The target is a DUF2147 domain-containing protein from Rhizobium.

Target sequence: MRNLGLRGGAVAALLSLSAGPLLAADLDGNWARGDGNAKVEIAPCGAQICATNTWIKPGSGSEKAGDKLVMRIDRTADGSYSGTAFDPQRNMTFKITVVVAEKKMTTKGCVAGGILCRAVNWSRID

Starting binder sequence: DEEILKEFKPEVLEEMKAMVRKARREGKSREELKEAVFSLIKIEYPDAAIVKSKDKKKIDRFLDVLVDALKERVAREDGQ

Computed backbone of the complex, before any changes:
Amino acid sequence: MRNLGLRGGAVAALLSLSAGPLLAADLDGNWARGDGNAKVEIAPCGAQICATNTWIKPGSGSEKAGDKLVMRIDRTADGSYSGTAFDPQRNMTFKITVVVAEKKMTTKGCVAGGILCRAVNWSRID
Amino acid sequence: DEEILKEFKPEVLEEMKAMVRKARREGKSREELKEAVFSLIKIEYPDAAIVKSKDKKKIDRFLDVLVDALKERVAREDGQ
Repeated sequence: MRNLGLRGGAVAALLSLSAGPLLAADLDGNWARGDGNAKVEIAPCGAQICATNTWIKPGSGSEKAGDKLVMRIDRTADGSYSGTAFDPQRNMTFKITVVVAEKKMTTKGCVAGGILCRAVNWSRID
Repeated sequence: DEEILKEFKPEVLEEMKAMVRKARREGKSREELKEAVFSLIKIEYPDAAIVKSKDKKKIDRFLDVLVDALKERVAREDGQ
């Protein structure tokens, strides 16, 4: 009868960890843009997912560290997401698809029914 | 007029002309084409006065002139 209380506490703590939300965890972390001019951190931001510039190569353009992209995306397949993205710096909303593997990601943004699309490759830093 | 096209870097102008051709091929509306062109300008020229303007009618007139000039340029390149 000496150890009954200790067993119950440990089991309950482990079960609590398994109840976490199924979000876009494979997107989370730090990514380098394929042009070498930007690094971003992807993390949850409320009910959304944000990509925040952590570094911009000096003199490469008008982007700044701290600029963010706000995504409302859902999983469409393993490692695939689609939805909308909002760029508050440009006041632009666009359709976005994301394909991600362990160390590589491709993002494709489109406006006007696909008249303008941009695809960007990313490499995981962390 | 063609003077408006001189305001753009060559690579941006080529992308705008490709948008005109794509819109024609796919039956996209003039308003969809204007949206795409303005979106490209926001990306490539974020500090331009037309991008920062709060006058929607001024923006609309600018895009009408630009789209007409682009369509005229594309027609000459493709139809002749």

Every structure and binding outcome here is computed rather than measured.

## Step 1: Ala36

Following p.Ala36Leu, how does the binder compare with the starting design in predicted binding? It binds far worse in the model, so the starting sequence remains the working design.

The binder's Ala36, in helix 3, rests against target Ile115, whereas the leucine variant has no reliable placement. A methyl group probably suits this close approach, leaving too little room for leucine.

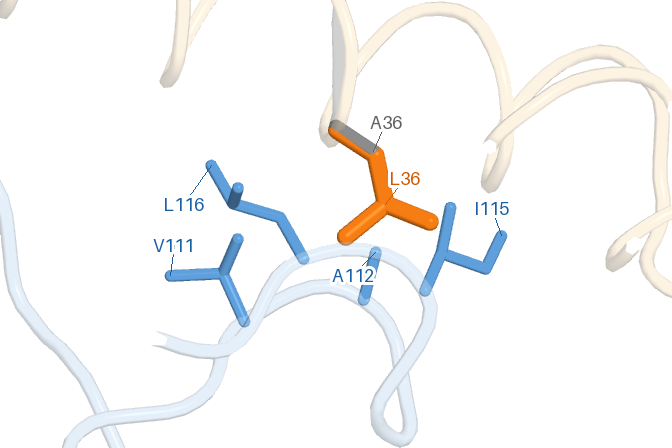
The p.Ala36Leu variant is laid onto the earlier pose, with the old side chain gray, the new one orange, and target Val111, Ala112, Ile115 and Leu116 blue. Only one of the repeated predictions is pictured each time, with dashes for its possible hydrogen bonds; some don't hold up in repeat predictions, and the text doesn't count them.

## Step 2: Pro46

What is the expected binding outcome of p.Pro46Thr? Binding is likely to be severely impaired, and the swap is dropped.

Pro46 sits in a binder loop and only grazes target Ser62, yet with threonine the complex becomes uncertain. So faint a contact explains little; proline's ring may instead matter by restricting the loop's shape.

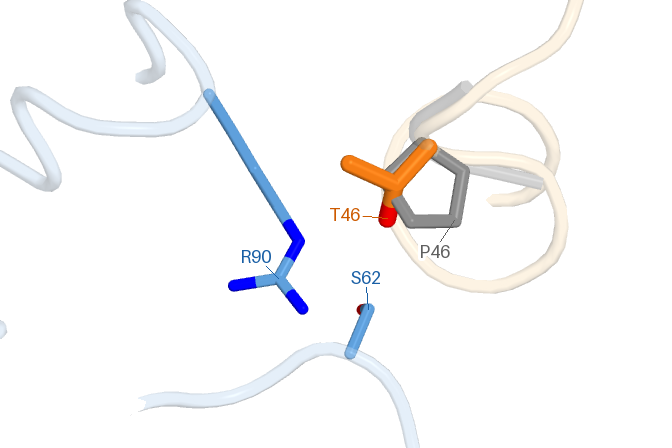
The p.Pro46Thr variant is overlaid on the earlier pose near target Ser62 and Arg90.

## Step 3: Lys22

Does p.Lys22Gln enhance binding to the target? No, it reduces predicted binding, and lysine stays.

In binder helix 2, Lys22 lies against target Ile115. Glutamine trades that contact for a hydrogen bond to the backbone of target Gly114. The new bond apparently does not make up for the nonpolar cover of lysine's longer hydrocarbon stem.

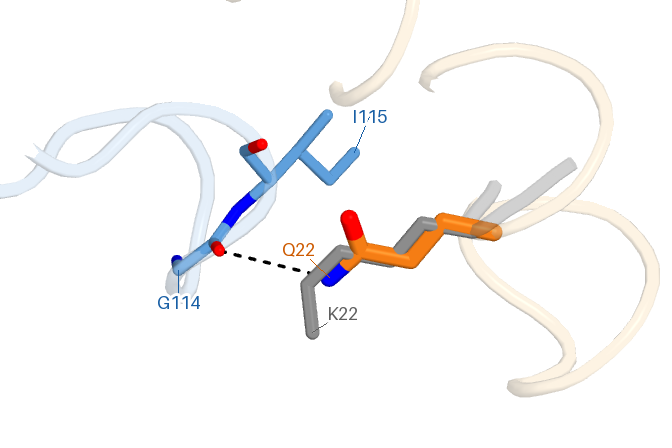
The p.Lys22Gln swap is shown beside target Gly114 and Ile115.

## Step 4: Ala49

Does p.Ala49Pro bring about stronger binding than the working design's? No, modelled binding weakens, so alanine is retained.

Neither residue at this binder loop position keeps in touch with the target, so contacts do not explain the loss. Proline may force an unsuitable backbone shape.

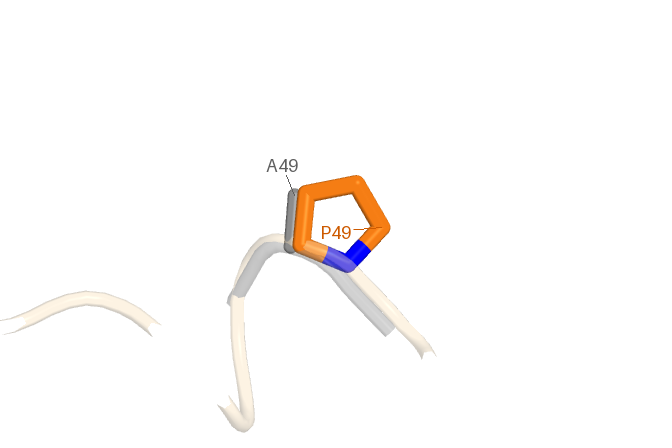
The p.Ala49Pro site has no target residue close enough to draw.

## Step 5: Glu35

In what direction, if any, would p.Glu35Asp move binding? The prediction moves sharply downward, and glutamate stays.

Glu35, in binder helix 3, leans on target Ala112; with aspartate, no dependable binding arrangement emerges. The charge is unchanged, which points to aspartate's shorter reach or its weaker tendency to form helices.

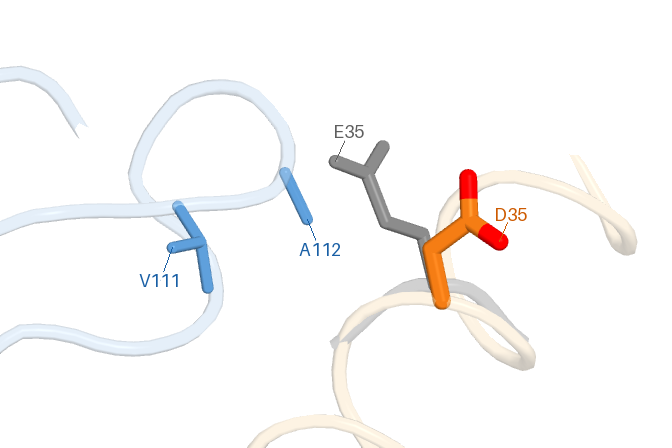
The p.Glu35Asp swap appears with target Val111 and Ala112.

## Step 6: Ile43

Following p.Ile43Val, how does the binder compare with the working design? It is predicted to bind far worse and is set aside.

Ile43 in binder helix 3 makes a nonpolar contact with target Met92. Valine is similarly branched but one carbon smaller, and the variant cannot be placed with confidence. That carbon may be needed to fill the space beside the target methionine.

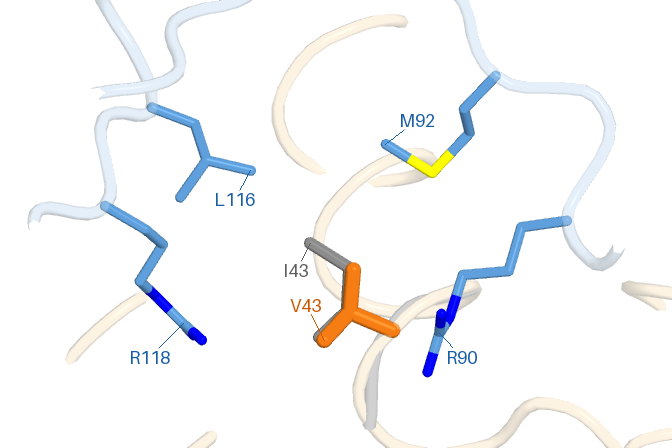
The p.Ile43Val variant is laid onto the earlier pose among target Arg90, Met92, Leu116 and Arg118.

## Step 7: Lys28

What binding outcome is expected from p.Lys28Met? A large impairment is likely, so the working design is unchanged.

From a binder loop, Lys28 hydrogen-bonds to the backbone of target Gly113 and lies along target Ile115. With methionine the pose is unresolved. Methionine can mimic lysine's stem but lacks its amino group, suggesting that the polar tip matters.

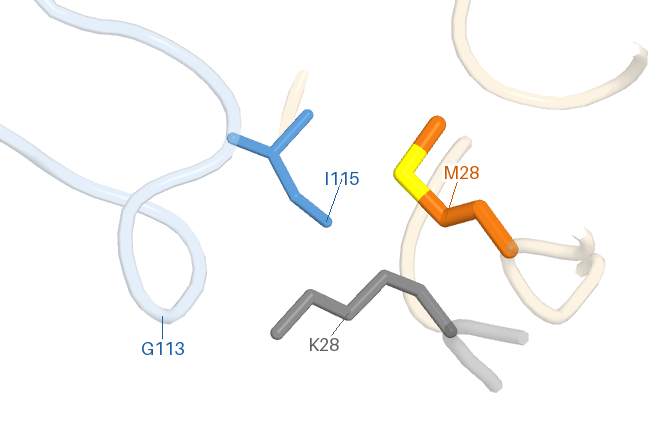
The p.Lys28Met swap is drawn next to target Gly113 and Ile115.

## Step 8: Pro46

Does the p.Pro46Tyr variant enhance binding? No, it reduces computed binding, though less than threonine does, and proline stays.

The binder loop's light touch on target Ser62 again gives way to an uncertain complex. Losses with both a small and a large replacement fit the idea that proline's backbone constraint is what counts.

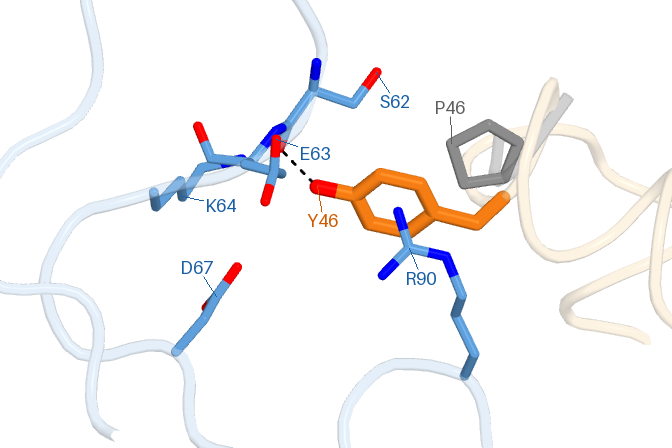
The p.Pro46Tyr swap is shown with target Ser62, Glu63, Lys64, Asp67 and Arg90.

## Step 9: Ala75

Does p.Ala75Glu bring about stronger binding? Yes, stronger binding is predicted, and this variant becomes the working design.

Position 75 lies in binder helix 4, where neither alanine nor glutamate makes lasting contact with the target. The contacts leave the gain unexplained, although an effect on the binder's fold or overall charge is possible.

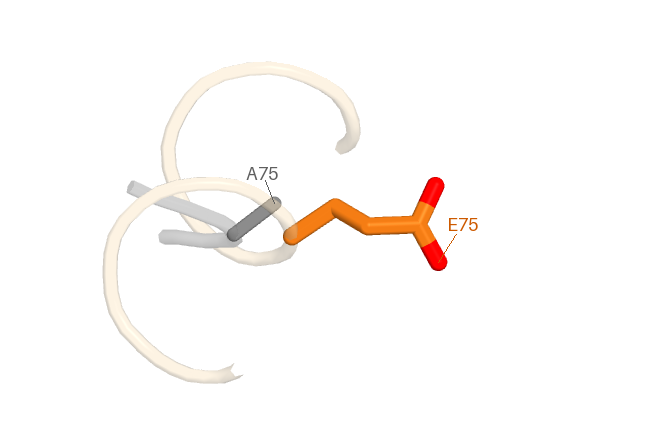
The p.Ala75Glu site is shown with no target residue in drawing range.

## Step 10: Ile43

In what direction, if any, would p.Ile43Met move binding relative to the new working design? Predicted binding moves downward, and isoleucine is kept.

In binder helix 3, isoleucine sits against target Met92, while methionine settles against target Arg118 instead. The flexible, unbranched chain seems to fit this spot less well than isoleucine's compact shape.

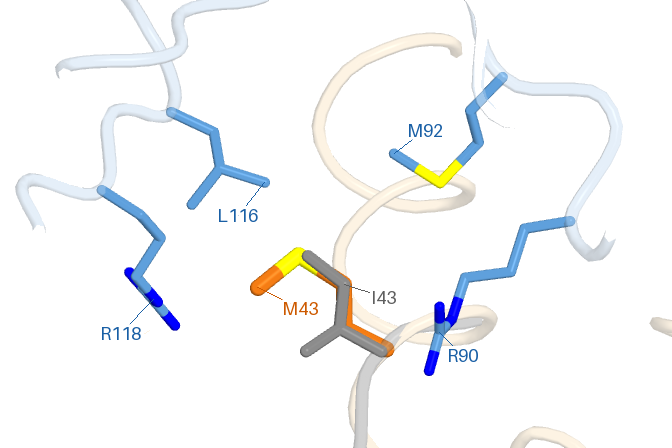
The p.Ile43Met swap appears among target Arg90, Met92, Leu116 and Arg118.

## Step 11: Met19

Following p.Met19Phe, how does the binder compare with the working design? It is predicted to bind better, and Phe19 is carried forward with Glu75.

Both side chains reach from binder helix 2 to target Ile115 and Leu116. A broad, rigid ring plausibly covers this hydrophobic patch more effectively. The gain comes even though binder Leu40 loses its close contact with target Leu116.

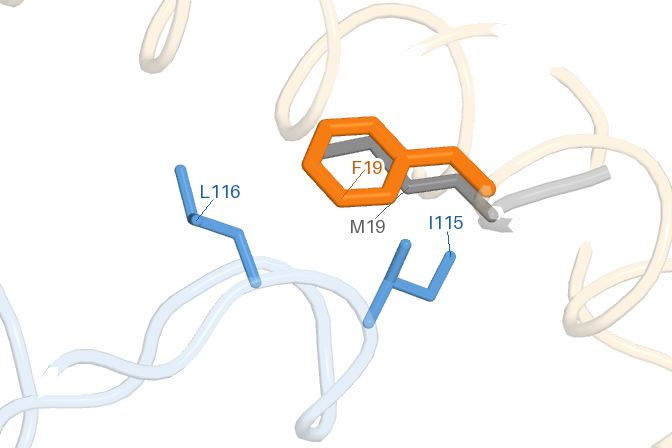
The p.Met19Phe swap is drawn beside target Ile115 and Leu116.

## Step 12: Ile43

What is the expected outcome of p.Ile43Met now that the binder carries Phe19? Binding is again likely impaired, and the swap is discarded.

This time the methionine in helix 3 keeps isoleucine's contact with target Met92 and adds target Arg118. Reaching the target methionine is evidently not enough; the shape of the side chain probably matters too.

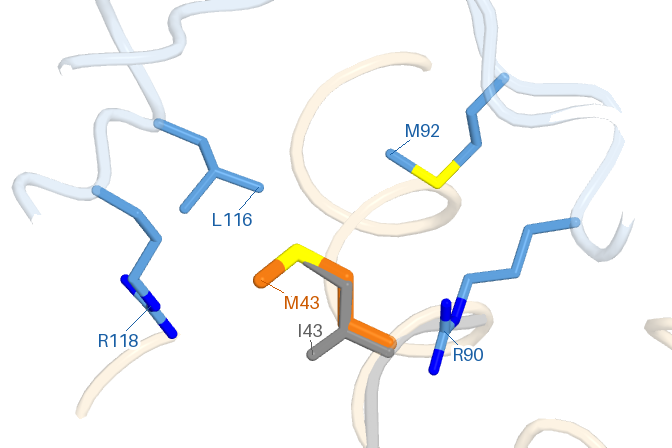
The p.Ile43Met swap is shown with target Arg90, Met92, Leu116 and Arg118.

## Step 13: Glu32

Does p.Glu32Phe enhance binding to the target? No, it greatly reduces predicted binding and is not adopted.

Glu32 in binder helix 3 just brushes target Ala112, Gly113 and Ile115. With phenylalanine, the binder finds no convincing position. The ring may be too bulky or rigid for the space beside this target loop.

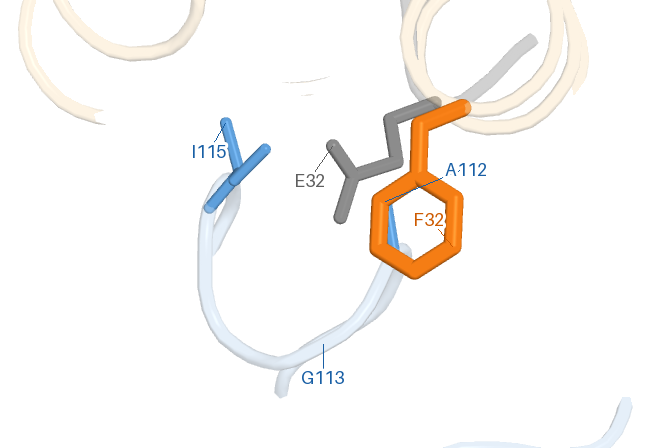
The p.Glu32Phe swap appears near target Ala112, Gly113 and Ile115.

## Step 14: Asp47

Does p.Asp47Ala bring about stronger binding than the working design's? No, computed binding weakens drastically, so aspartate remains.

Asp47, in a binder loop, has no persistent target contact, yet replacing it leaves the docking in doubt. Direct contacts offer no explanation. Aspartate often steadies turns by bonding to nearby backbone, and it may do so here.

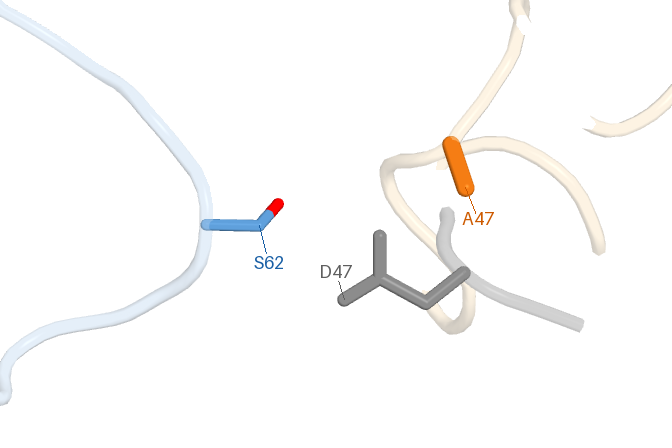
The p.Asp47Ala variant is overlaid on the earlier pose near target Ser62.

## Step 15: Glu32

In what direction, if any, would p.Glu32Leu move binding? The prediction moves upward, and Leu32 joins Phe19 and Glu75 in the working design.

Where glutamate only skims target Ala112, Gly113 and Ile115 from binder helix 3, leucine nestles against Ala112. A nonpolar side chain suits that alanine's methyl group, and the contrast with phenylalanine suggests that size and shape must fit as well.

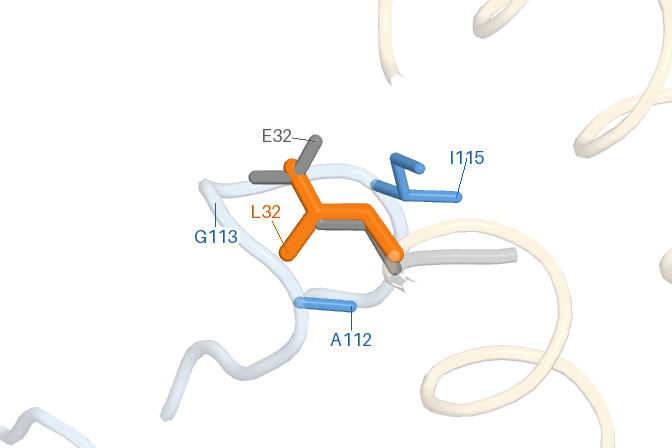
The p.Glu32Leu swap is drawn with target Ala112, Gly113 and Ile115.

## Step 16: Ala36

Following p.Ala36Leu in this updated background, how does the binder compare with the working design? It is predicted to bind far worse, and alanine stays.

As before, alanine in binder helix 3 meets target Ile115, and leucine leaves no trustworthy pose. The same result in a different background strengthens the inference that space here is tight.

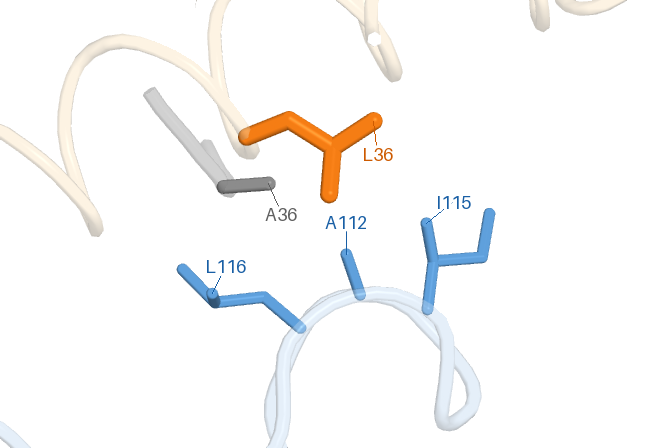
The p.Ala36Leu swap is shown beside target Ala112, Ile115 and Leu116.

## Step 17: Leu40

What is the expected binding outcome of p.Leu40Lys? Binding is likely to be heavily impaired, so leucine is retained.

Leu40 in binder helix 3 lightly touches target Leu116 and Arg118, while lysine grazes only Leu116. The salt bridge between binder Glu15 and target Arg118 also disappears. A new positive charge may repel the arginine or compete for the glutamate.

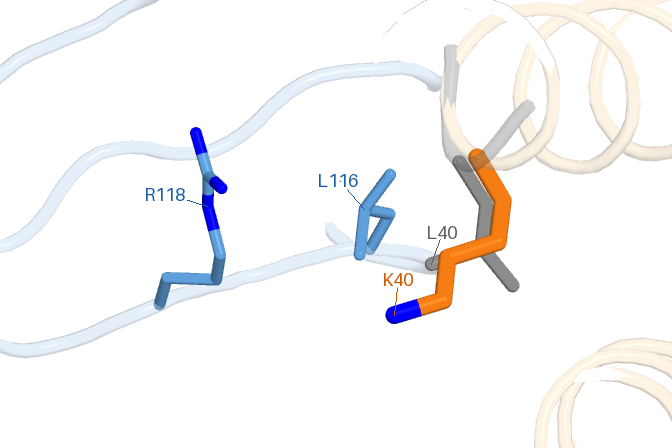
The p.Leu40Lys swap appears next to target Leu116 and Arg118.

## Step 18: Arg24

Does the p.Arg24Lys variant enhance binding? No, predicted binding is essentially unaltered, and the working design keeps arginine.

Neither side chain at this position in binder helix 2 engages the target consistently. The swap also preserves the positive charge, so it probably disturbs little.

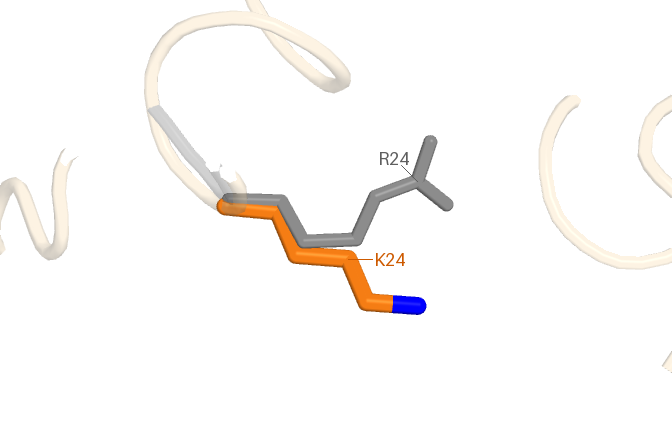
The p.Arg24Lys site has no target residue near enough to show.

## Step 19: Phe19

Does p.Phe19Asp bring about stronger binding? No, modelled binding weakens, and phenylalanine stays.

In binder helix 2, phenylalanine covers target Ile115 and Leu116, but aspartate reaches only Ile115. Elsewhere, binder Lys22 gains a hydrogen bond to the backbone of target Gly114, binder Ile43 gains a backbone hydrogen bond to target Arg90, and binder Lys42 loses its bond to the backbone of target Asn91. The new bonds apparently cannot offset placing a short, charged group on a hydrophobic patch.

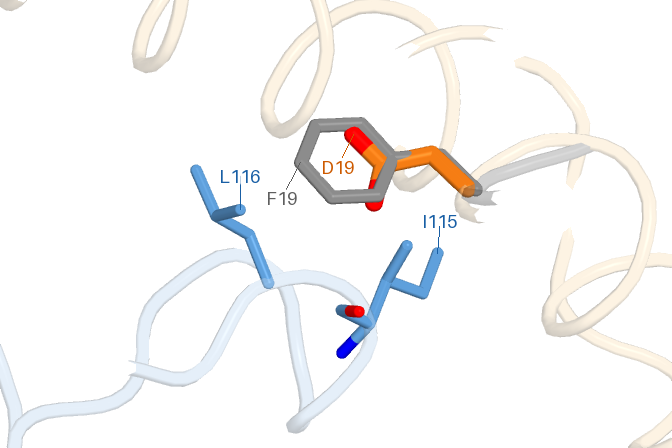
The p.Phe19Asp swap is shown with the old binder laid onto the new pose, beside target Ile115 and Leu116.

## The resulting design

The best design overall carries p.Met19Phe+p.Glu32Leu+p.Ala75Glu. It is predicted to bind far better than the starting binder, with a confidently modelled interface.

Final binder sequence: DEEILKEFKPEVLEEMKAFVRKARREGKSRELLKEAVFSLIKIEYPDAAIVKSKDKKKIDRFLDVLVDALKERVEREDGQ

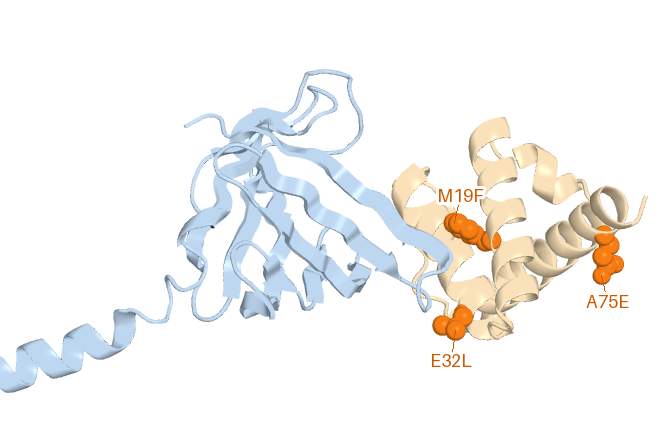
The whole final complex shows the target in pale blue and the binder in pale orange, with side chains that differ from the start as orange spheres.

## What this target wants

The predictions favor closely fitted nonpolar cover for target Ala112, Ile115, Leu116 and Met92, supplied mainly by binder helices 2 and 3. In the binder, that means an aromatic ring at 19, leucine at 32, a small alanine at 36 and isoleucine at 43. Long charged side chains contribute too: binder Lys22 and Lys28 lie against target Ile115, and binder Glu35 against target Ala112.

Polar contacts complete the modelled interface. Binder Lys28 bonds to the backbone of target Gly113, binder Glu15 and Glu44 form salt bridges with target Arg118, and binder Lys42 hydrogen-bonds with target Arg90 and Asn91 while resting on Met92. No swap directly tests binder positions 15, 42 or 44. The predictions also favor Pro46, Asp47, Ala49 and Glu75 in the binder, despite their having little or no target contact.

They disfavor leucine's bulk at binder position 36, phenylalanine at 32, aspartate at 19, and lysine at 40 near target Arg118. They also warn against seemingly mild swaps that shorten the binder's Lys22 or Glu35, remove the amino group of its Lys28, or reshape its Ile43.